# Designing a minibinder for ribosome-recycling factor

Our target is ribosome-recycling factor, from the Terrabacteria group.

Target sequence: MIDEILLEAEEKMGKAIDAVRSEFANIRTGRANSSMFSSLTVDYYGAPTPMQQLASFQIPEARTVLISPYDRGAVNEIIKAIRESNLGVNPTDDGQVIRVSLPALTEERRKEYVKQAKNKAEESRISIRGIRRKSKDALDKLKKDGDAGEDEVERAEKELEALTKRHVDQVDEVLSVKESELLTV

Starting binder sequence: GFVEILERLEPRYSDPETRALSREAIRLWKMVEADEGDPREHERLRKEFRRVLRQLLRAIARVRAQ

A model of the two together, with the target as the first chain:
């Protein structure tokens, strides 16, 4: 059926948008947020425990996270978990809070991350256009097999083009936002 | 647009799950079209719509396999 083909295309193209948003969340900006740390696993008296359950988080300025453990006995394991993470940061303990300072992105790293974002956006556009092609082939098959009229297929192909353009425009918008975030010091 | 597609599709299936999912998808897409201002709310509504649409397509596939 034509309607199911168009709905399937929408669902698959939407998943491609969700994937690029998820991949961009993994590209570090120069700004701190608590989600960088809250899901890290800490060895709490032998039990792997999310840091969110062991500490509160404050962000007093753009590149600083303060981690306040509920239990002081967890301080060393929290610091260890942060140091062993791939975040590239060195926590310090002042006796009451753990302070994590994010270094500013160098110009070289900034350019690298912009390039990564552009590459992932292009991969998403290629995927979206691949979904269009498969959907168009399915529509053409319905016409060829006599299961749908030529006028129905033509309308469906116009809807498929509009659907495709909308999703490609969304990729461009997501990329533009990410580039702006990376340019902000 | 998708409202018209979903409205054509909803009466095609007699099983309660598929019909309920079709009606929910219609409701969500109308909210997406009506959302005028908040980009985060718009994104949230679109994500919820896609979640329901995925469930609908799975339900349709089950009915067609019978």
């Amino acid at each position: 059926m034509i309607d199911e083909i168009l709905l399937e295309a929408e669902e698959k193209m939407g998943k491609a948008i969700d994937a690029v948003r998820s991949e961009f969340a993994n590209i570090r900006t120069g700004r701190a947020n608590s989600s960088m740390f809250s899901s890290l696993t800490v060895d709490y008296y032998g039990a792997p425990t999310p840091m969110q359950q062991l500490a509160s988080f404050q962000i007093p300025e753009a590149r600083t996270v303060l981690i306040s453990p509920y239990d002081r006995g967890a301080v060393n394991e929290i610091i260890k978990a942060i140091r062993e993470s791939n975040l590239g940061v060195n926590p310090t303990d002042d006796g009451q809070v753990i302070r994590v300072s994010l270094p500013a992105l160098t110009e070289e790293r900034r350019k690298e991350y912009v390039k990564q974002a552009k590459n992932k956006a292009e991969e998403s556009r290629i995927s979206i256009r691949g979904i269009r092609r498969k959907s168009k082939d399915a529509l053409d098959k319905l016409k060829k097999d006599g299961d749908a009229g030529e006028d129905e297929v033509e309308r469906a192909e116009k809807e498929l083009e509009a659907l495709t353009k909308r999703h490609v425009d969304q990729v461009d918008e997501v990329l533009s936002v990410k580039e702006s975030e990376l340019l902000t010091v | 647009g998708f409202v018209e597609i979903l409205e054509r599709l909803e009466p095609r299936y007699s099983d309660p799950e598929t019909r309920a999912l079709s009606r929910e998808a219609i409701r969500l897409w109308k909210m997406v079209e009506a959302d005028e201002g908040d980009p985060r709310e718009h994104e949230r509504l679109r994500k919820e719509f896609r979640r329901v649409l995925r469930q609908l397509l799975r339900a349709i596939a089950r009915v067609r396999a019978q």

Every structure and binding outcome here is computed rather than measured.

## 1. Leucine 57 to alanine

We try leucine 57 to alanine, and predicted binding drops below that of the starting design. Leu57, on the binder's third helix, rests against the target's Leu7 and Glu8. With alanine, the binder cannot be placed reliably, probably because a lone methyl group falls short of that surface. The starting design remains the current lead.

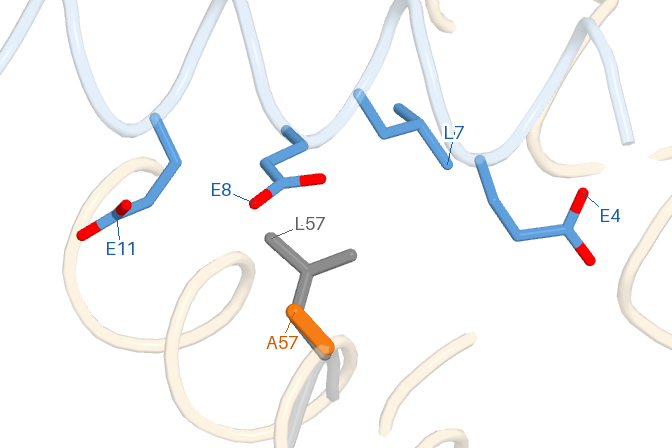
Leucine 57 to alanine on the earlier pose, with the old side chain gray, the new one orange, and target Glu4, Leu7, Glu8 and Glu11 blue. Dashes in these pictures mark polar contacts in a single prediction; a bond that most other predictions lack is treated as absent in the text.

## 2. Arginine 50 to leucine

Arginine 50 to leucine is likely, relative to the current lead, to be highly beneficial for binding. On the third helix, Arg50 lies over target Gly14 and forms a salt bridge with target Asp18. Leucine keeps only the glycine contact. Elsewhere, binder Trp29 gains contact with target Arg166, while binder Arg46 reaches the target's Ile17 and Gly14 backbone.

Glycine leaves a shallow patch on a helix, and a nonpolar side chain may cover it better than a charged one. We carry Leu50 forward.

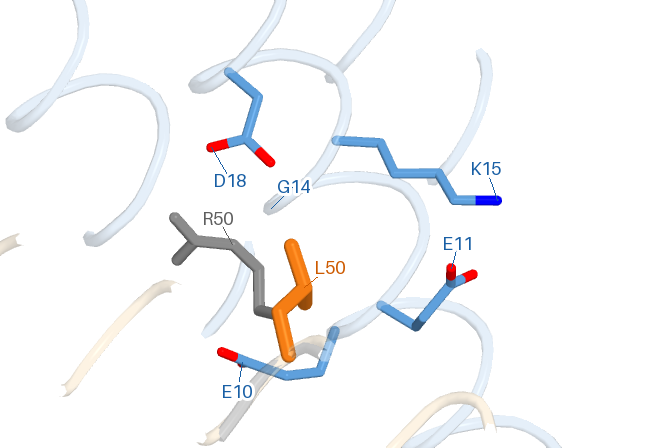
Arginine 50 to leucine, beside target Glu10, Glu11, Gly14, Lys15 and Asp18.

## 3. Arginines 40 and 46 to glutamate

With arginine 40 to glutamate and arginine 46 to glutamate, predicted recognition of the target is poorer than in the current lead. Both sit on the third helix, where position 40 has no lasting target contact before or after. Arg46 hydrogen-bonds to the target's Gly14 backbone, touches Ile17 and pairs with Asp18, though it lies near the like-charged Arg21. Glu46 instead pairs with target Arg21 and hydrogen-bonds to Gln170. That may be a poor trade, but this candidate cannot separate the edits. We keep neither.

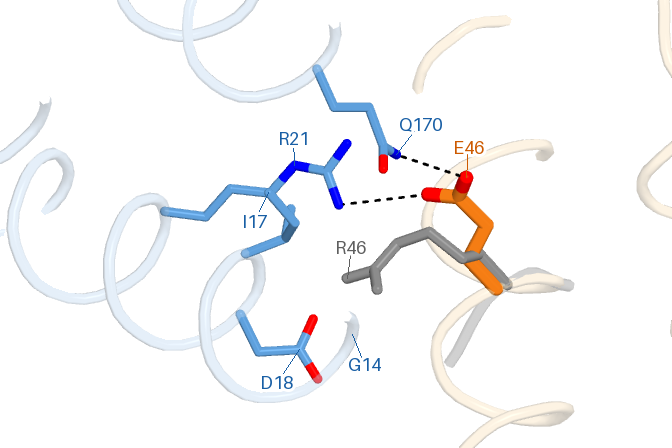
Arginine 46 to glutamate, with target Gly14, Ile17, Asp18, Arg21 and Gln170.

## 4. Phenylalanine 2 to tyrosine

What phenylalanine 2 to tyrosine produces is much weaker predicted binding. Phe2, on the first helix, nestles against the target's Leu7, Glu10 and Leu163, and its backbone hydrogen-bonds to Glu159. Tyrosine adds just a hydroxyl, yet no dependable bound arrangement emerges. Perhaps that group finds neither room nor a partner. The current lead stays.

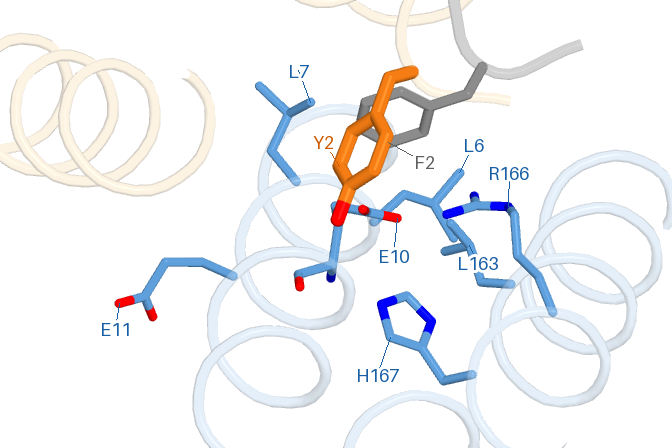
Phenylalanine 2 to tyrosine on the earlier pose, near target Leu7, Glu10 and Leu163.

## 5. Glutamate 10 to leucine, arginine 46 to glutamate

Benchmarked against the current lead, the candidate with glutamate 10 to leucine and arginine 46 to glutamate ranks far lower for predicted binding. Binder position 10, on the first helix, has no consistent target contact either way, and Glu46 loses the arginine's contacts without replacing them. The binder's Phe2 shifts from target Leu163 toward Glu10 and Glu11, while its Ile5 and Trp29 leave target Glu159 and Arg166. The disturbance looks widespread, and both edits are dropped.

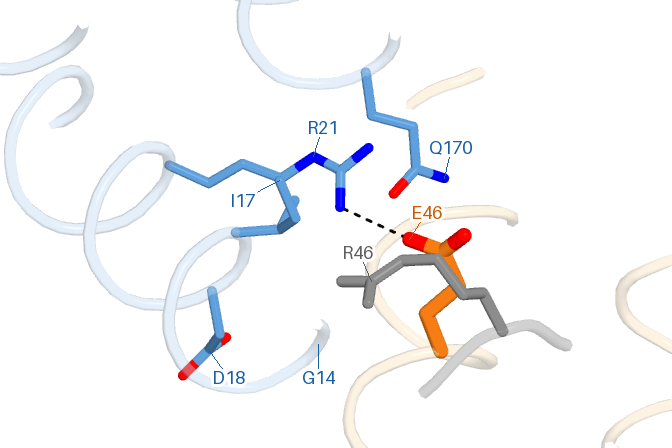
Arginine 46 to glutamate in this candidate, near target Gly14, Ile17, Asp18, Arg21 and Gln170.

## 6. Tyrosine 13 to arginine

We try tyrosine 13 to arginine, and modelled binding drops sharply. Tyr13, in the loop after the first helix, hydrogen-bonds to target Glu4. You might expect arginine to suit an acidic partner, but the candidate finds no convincing placement. The ring's shape may matter more here than charge, and Tyr13 stays.

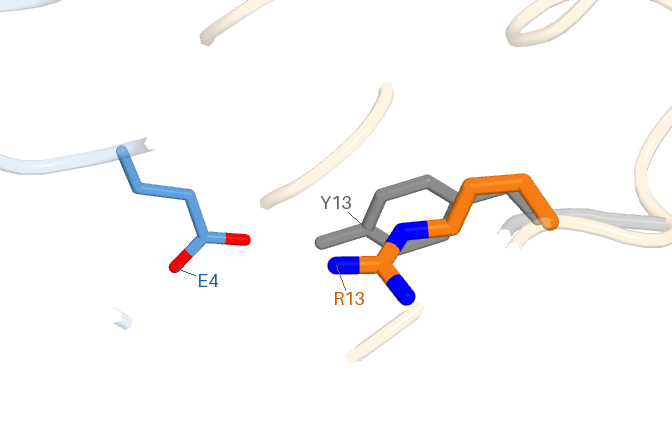
Tyrosine 13 to arginine on the earlier pose, beside target Glu4.

## 7. Leucine 53 to glycine

Leucine 53 to glycine is likely to be very detrimental to binding. From the third helix, Leu53 presses against the target's Leu7, Glu10 and Glu11. With glycine, the binder's position becomes uncertain. Removing the side chain presumably leaves a gap, and glycine may also loosen the helix. We keep Leu53.

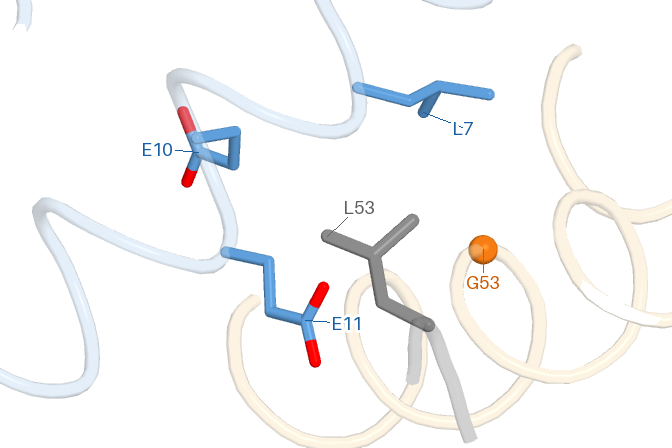
Leucine 53 to glycine, facing target Leu7, Glu10 and Glu11.

## 8. Arginine 46 to glutamate

With arginine 46 to glutamate alone, computed recognition is poorer than in the current lead. As in candidate 3, contacts with the target's Gly14, Ile17 and Asp18 give way to a salt bridge with Arg21 and a hydrogen bond to Gln170, which apparently do not compensate. This edit could therefore account for candidate 3, while the steeper fall of candidate 5 suggests an added cost from binder Leu10. The current lead is unchanged.

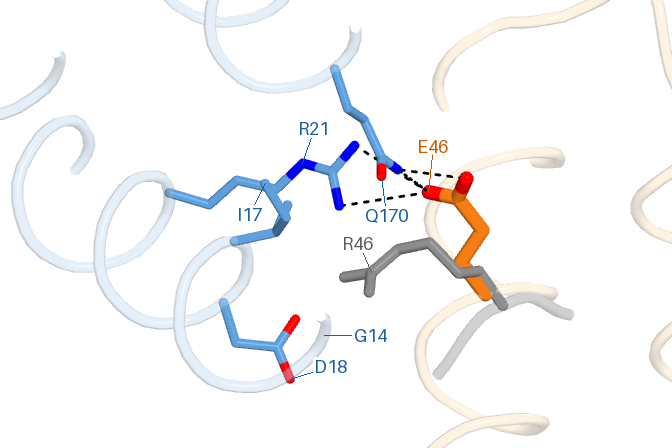
Arginine 46 to glutamate, shown with target Gly14, Ile17, Asp18, Arg21 and Gln170.

## 9. Leucine 50 to tyrosine

What leucine 50 to tyrosine produces is tighter predicted binding. Where leucine covers target Gly14, tyrosine lies against the target's Glu11 and Lys15, and its broad ring plausibly suits the carbon stems of those side chains.

Other contacts move too. Binder Arg8 gains a salt bridge with target Glu159, and binder Phe2 shifts from target Leu163 toward Glu10 and Glu11. The binder's Ile5 and Trp29 lose target Glu159 and Arg166. This candidate becomes the current lead.

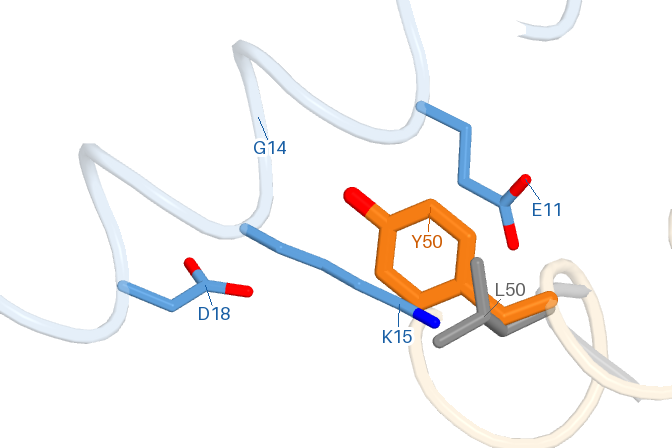
Leucine 50 to tyrosine, with the old binder laid onto the new pose, near target Glu11, Gly14, Lys15 and Asp18.

## 10. Arginine 46 to glutamate, alongside Tyr50

Benchmarked against this current lead, arginine 46 to glutamate ranks far lower for predicted binding. Position 46 swaps a salt bridge with target Asp18 for one with Arg21. Binder Tyr50 loses target Lys15, and binder Phe2 loses its recently gained contacts. The binder's Leu57 and Arg64 add packing on target Glu11 and Glu4, but seemingly too little to offset this. We set the candidate aside.

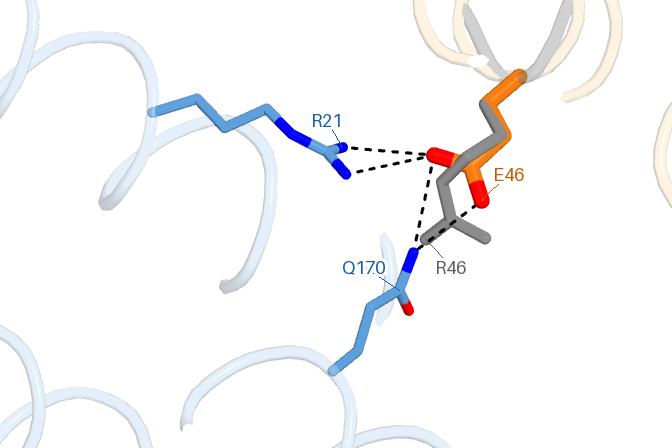
Arginine 46 to glutamate, with the old binder laid onto the new pose, near target Arg21 and Gln170.

## 11. Phenylalanine 2 to methionine, arginine 46 to glutamate

We try phenylalanine 2 to methionine with arginine 46 to glutamate, and modelled binding rises. Phe2 touches the target's Leu7, Glu10 and Glu11, whereas Met2 touches only Glu10. Glu46 gives up target Asp18 and merely grazes Arg21 and Gln170. The binder's Leu9, Tyr13 and Trp29 gain packing on target Leu7, Glu4 and Arg166, respectively, while its Tyr50 and Leu57 lose target Lys15 and Glu4.

Notice that only Met2 separates this candidate from the previous one, so methionine earns the credit in this setting. Its flexibility may let neighbouring residues settle differently. We carry both edits forward.

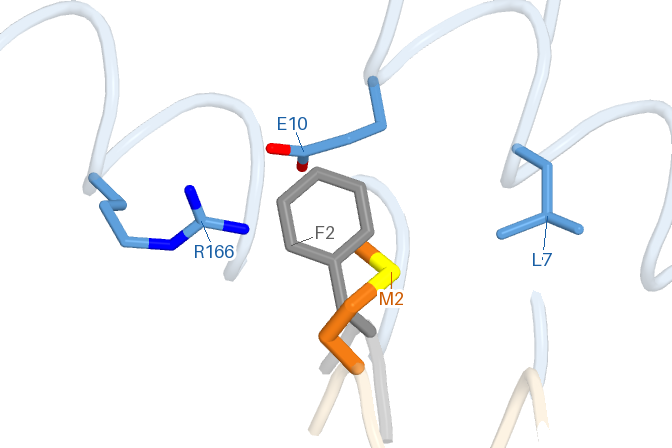
Phenylalanine 2 to methionine, with the old binder laid onto the new pose, near target Leu7, Glu10 and Arg166.

## 12. Leucine 9 to valine

Leucine 9 to valine is likely to be about neutral for binding. On the first helix, Leu9 touches the target's Asp3, Glu4 and Leu7. The shorter valine loses Glu4 but keeps the other two, which appears sufficient. With no clear gain, we retain Leu9.

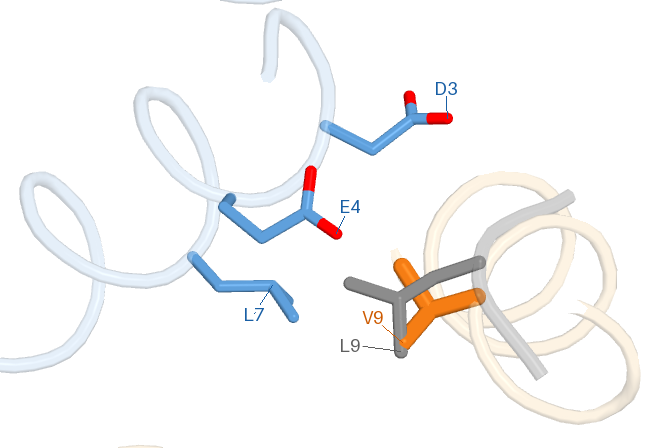
Leucine 9 to valine, against target Asp3, Glu4 and Leu7.

## 13. Glutamine 55 to glutamate

With glutamine 55 to glutamate, predicted recognition is about equal to that of the current lead. Neither residue at this third-helix position holds a contact with the target, so the added charge probably has little to act on. Gln55 stays.

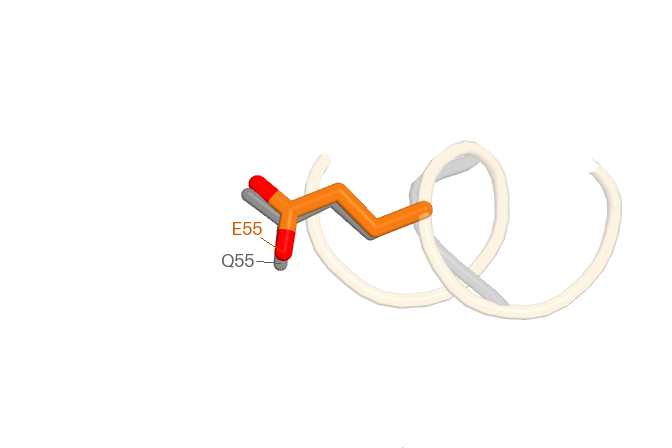
Glutamine 55 to glutamate, with no target residue near enough to draw.

## 14. Leucine 57 to tyrosine

What leucine 57 to tyrosine produces is much weaker computed binding. Leu57 now rests on the target's Leu7, Glu8 and Glu11. Tyrosine keeps both glutamates and hydrogen-bonds to Glu8, but loses target Leu7, as do the binder's Ile5 and Leu6. Binder Arg8 also loses target Glu159, although new polar contacts form elsewhere.

The bulky ring may pry the binder off target Leu7. Recall that alanine also fares worse, so this position seems to need an intermediate size. We keep leucine.

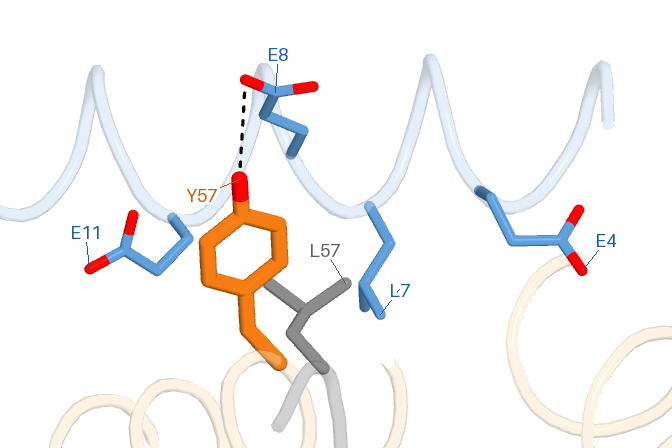
Leucine 57 to tyrosine, beside target Glu4, Leu7, Glu8 and Glu11.

## 15. Isoleucine 5 to histidine

Benchmarked against the current lead, isoleucine 5 to histidine ranks far lower for predicted binding. Ile5, on the first helix, fits among the target's Asp3, Leu6, Leu7 and Glu159. Histidine keeps these neighbours and adds hydrogen bonds to the acidic ones. However, binder Arg8 loses its salt bridge with target Glu159, and binder Tyr13 its packing against target Glu4. A polar ring may suit the leucines poorly and compete with Arg8. Ile5 stays.

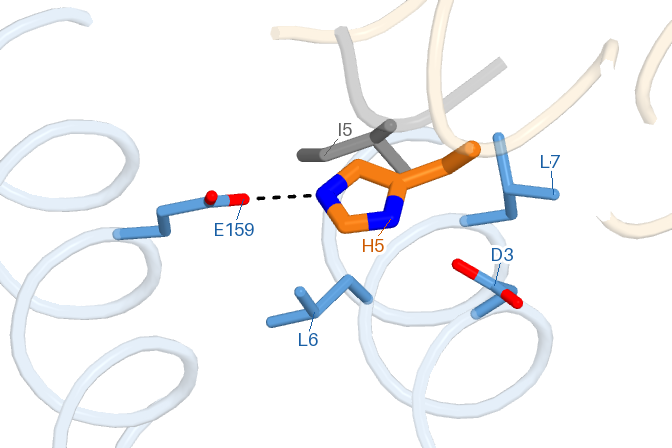
Isoleucine 5 to histidine, among target Asp3, Leu6, Leu7 and Glu159.

## What this target wants

Candidate 11 is our best design, with predicted binding far better than the starting design's. It carries Met2, Glu46 and Tyr50.

Final sequence: GMVEILERLEPRYSDPETRALSREAIRLWKMVEADEGDPREHERLEKEFYRVLRQLLRAIARVRAQ

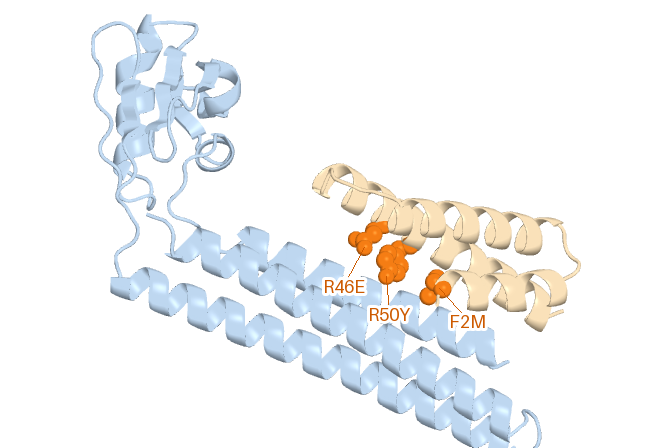
The final complex, with the target pale blue, the binder pale orange and the side chains that differ from the start as orange spheres.

The predictions favor nonpolar packing around target Leu7, supplied by the binder's Ile5, Leu6, Leu9, Leu53 and Leu57, with valine tolerated at position 9. At binder position 2 they favor methionine, tested only alongside Glu46. At position 50 they prefer tyrosine to leucine, and leucine to arginine. In the final model, Tyr50 covers the target's Glu10, Glu11 and Gly14 and hydrogen-bonds to Glu10 and His167.

Around that core, the target's acidic residues find polar partners. Binder Arg8 and Arg12 pair with target Asp3, Arg8 also reaches target Glu159, and binder Tyr13 and Arg64 engage target Glu4.

In the binder, the predictions argue against stripping back Leu53 or Leu57, and against tyrosine at 2 or 57, histidine at 5 and arginine at 13. Glu46 fares worse in every candidate that retains Phe2, so its presence in the final design is no evidence that it helps. Above all, they favor preserving the nonpolar fit over adding a hydrogen bond or salt bridge at its expense.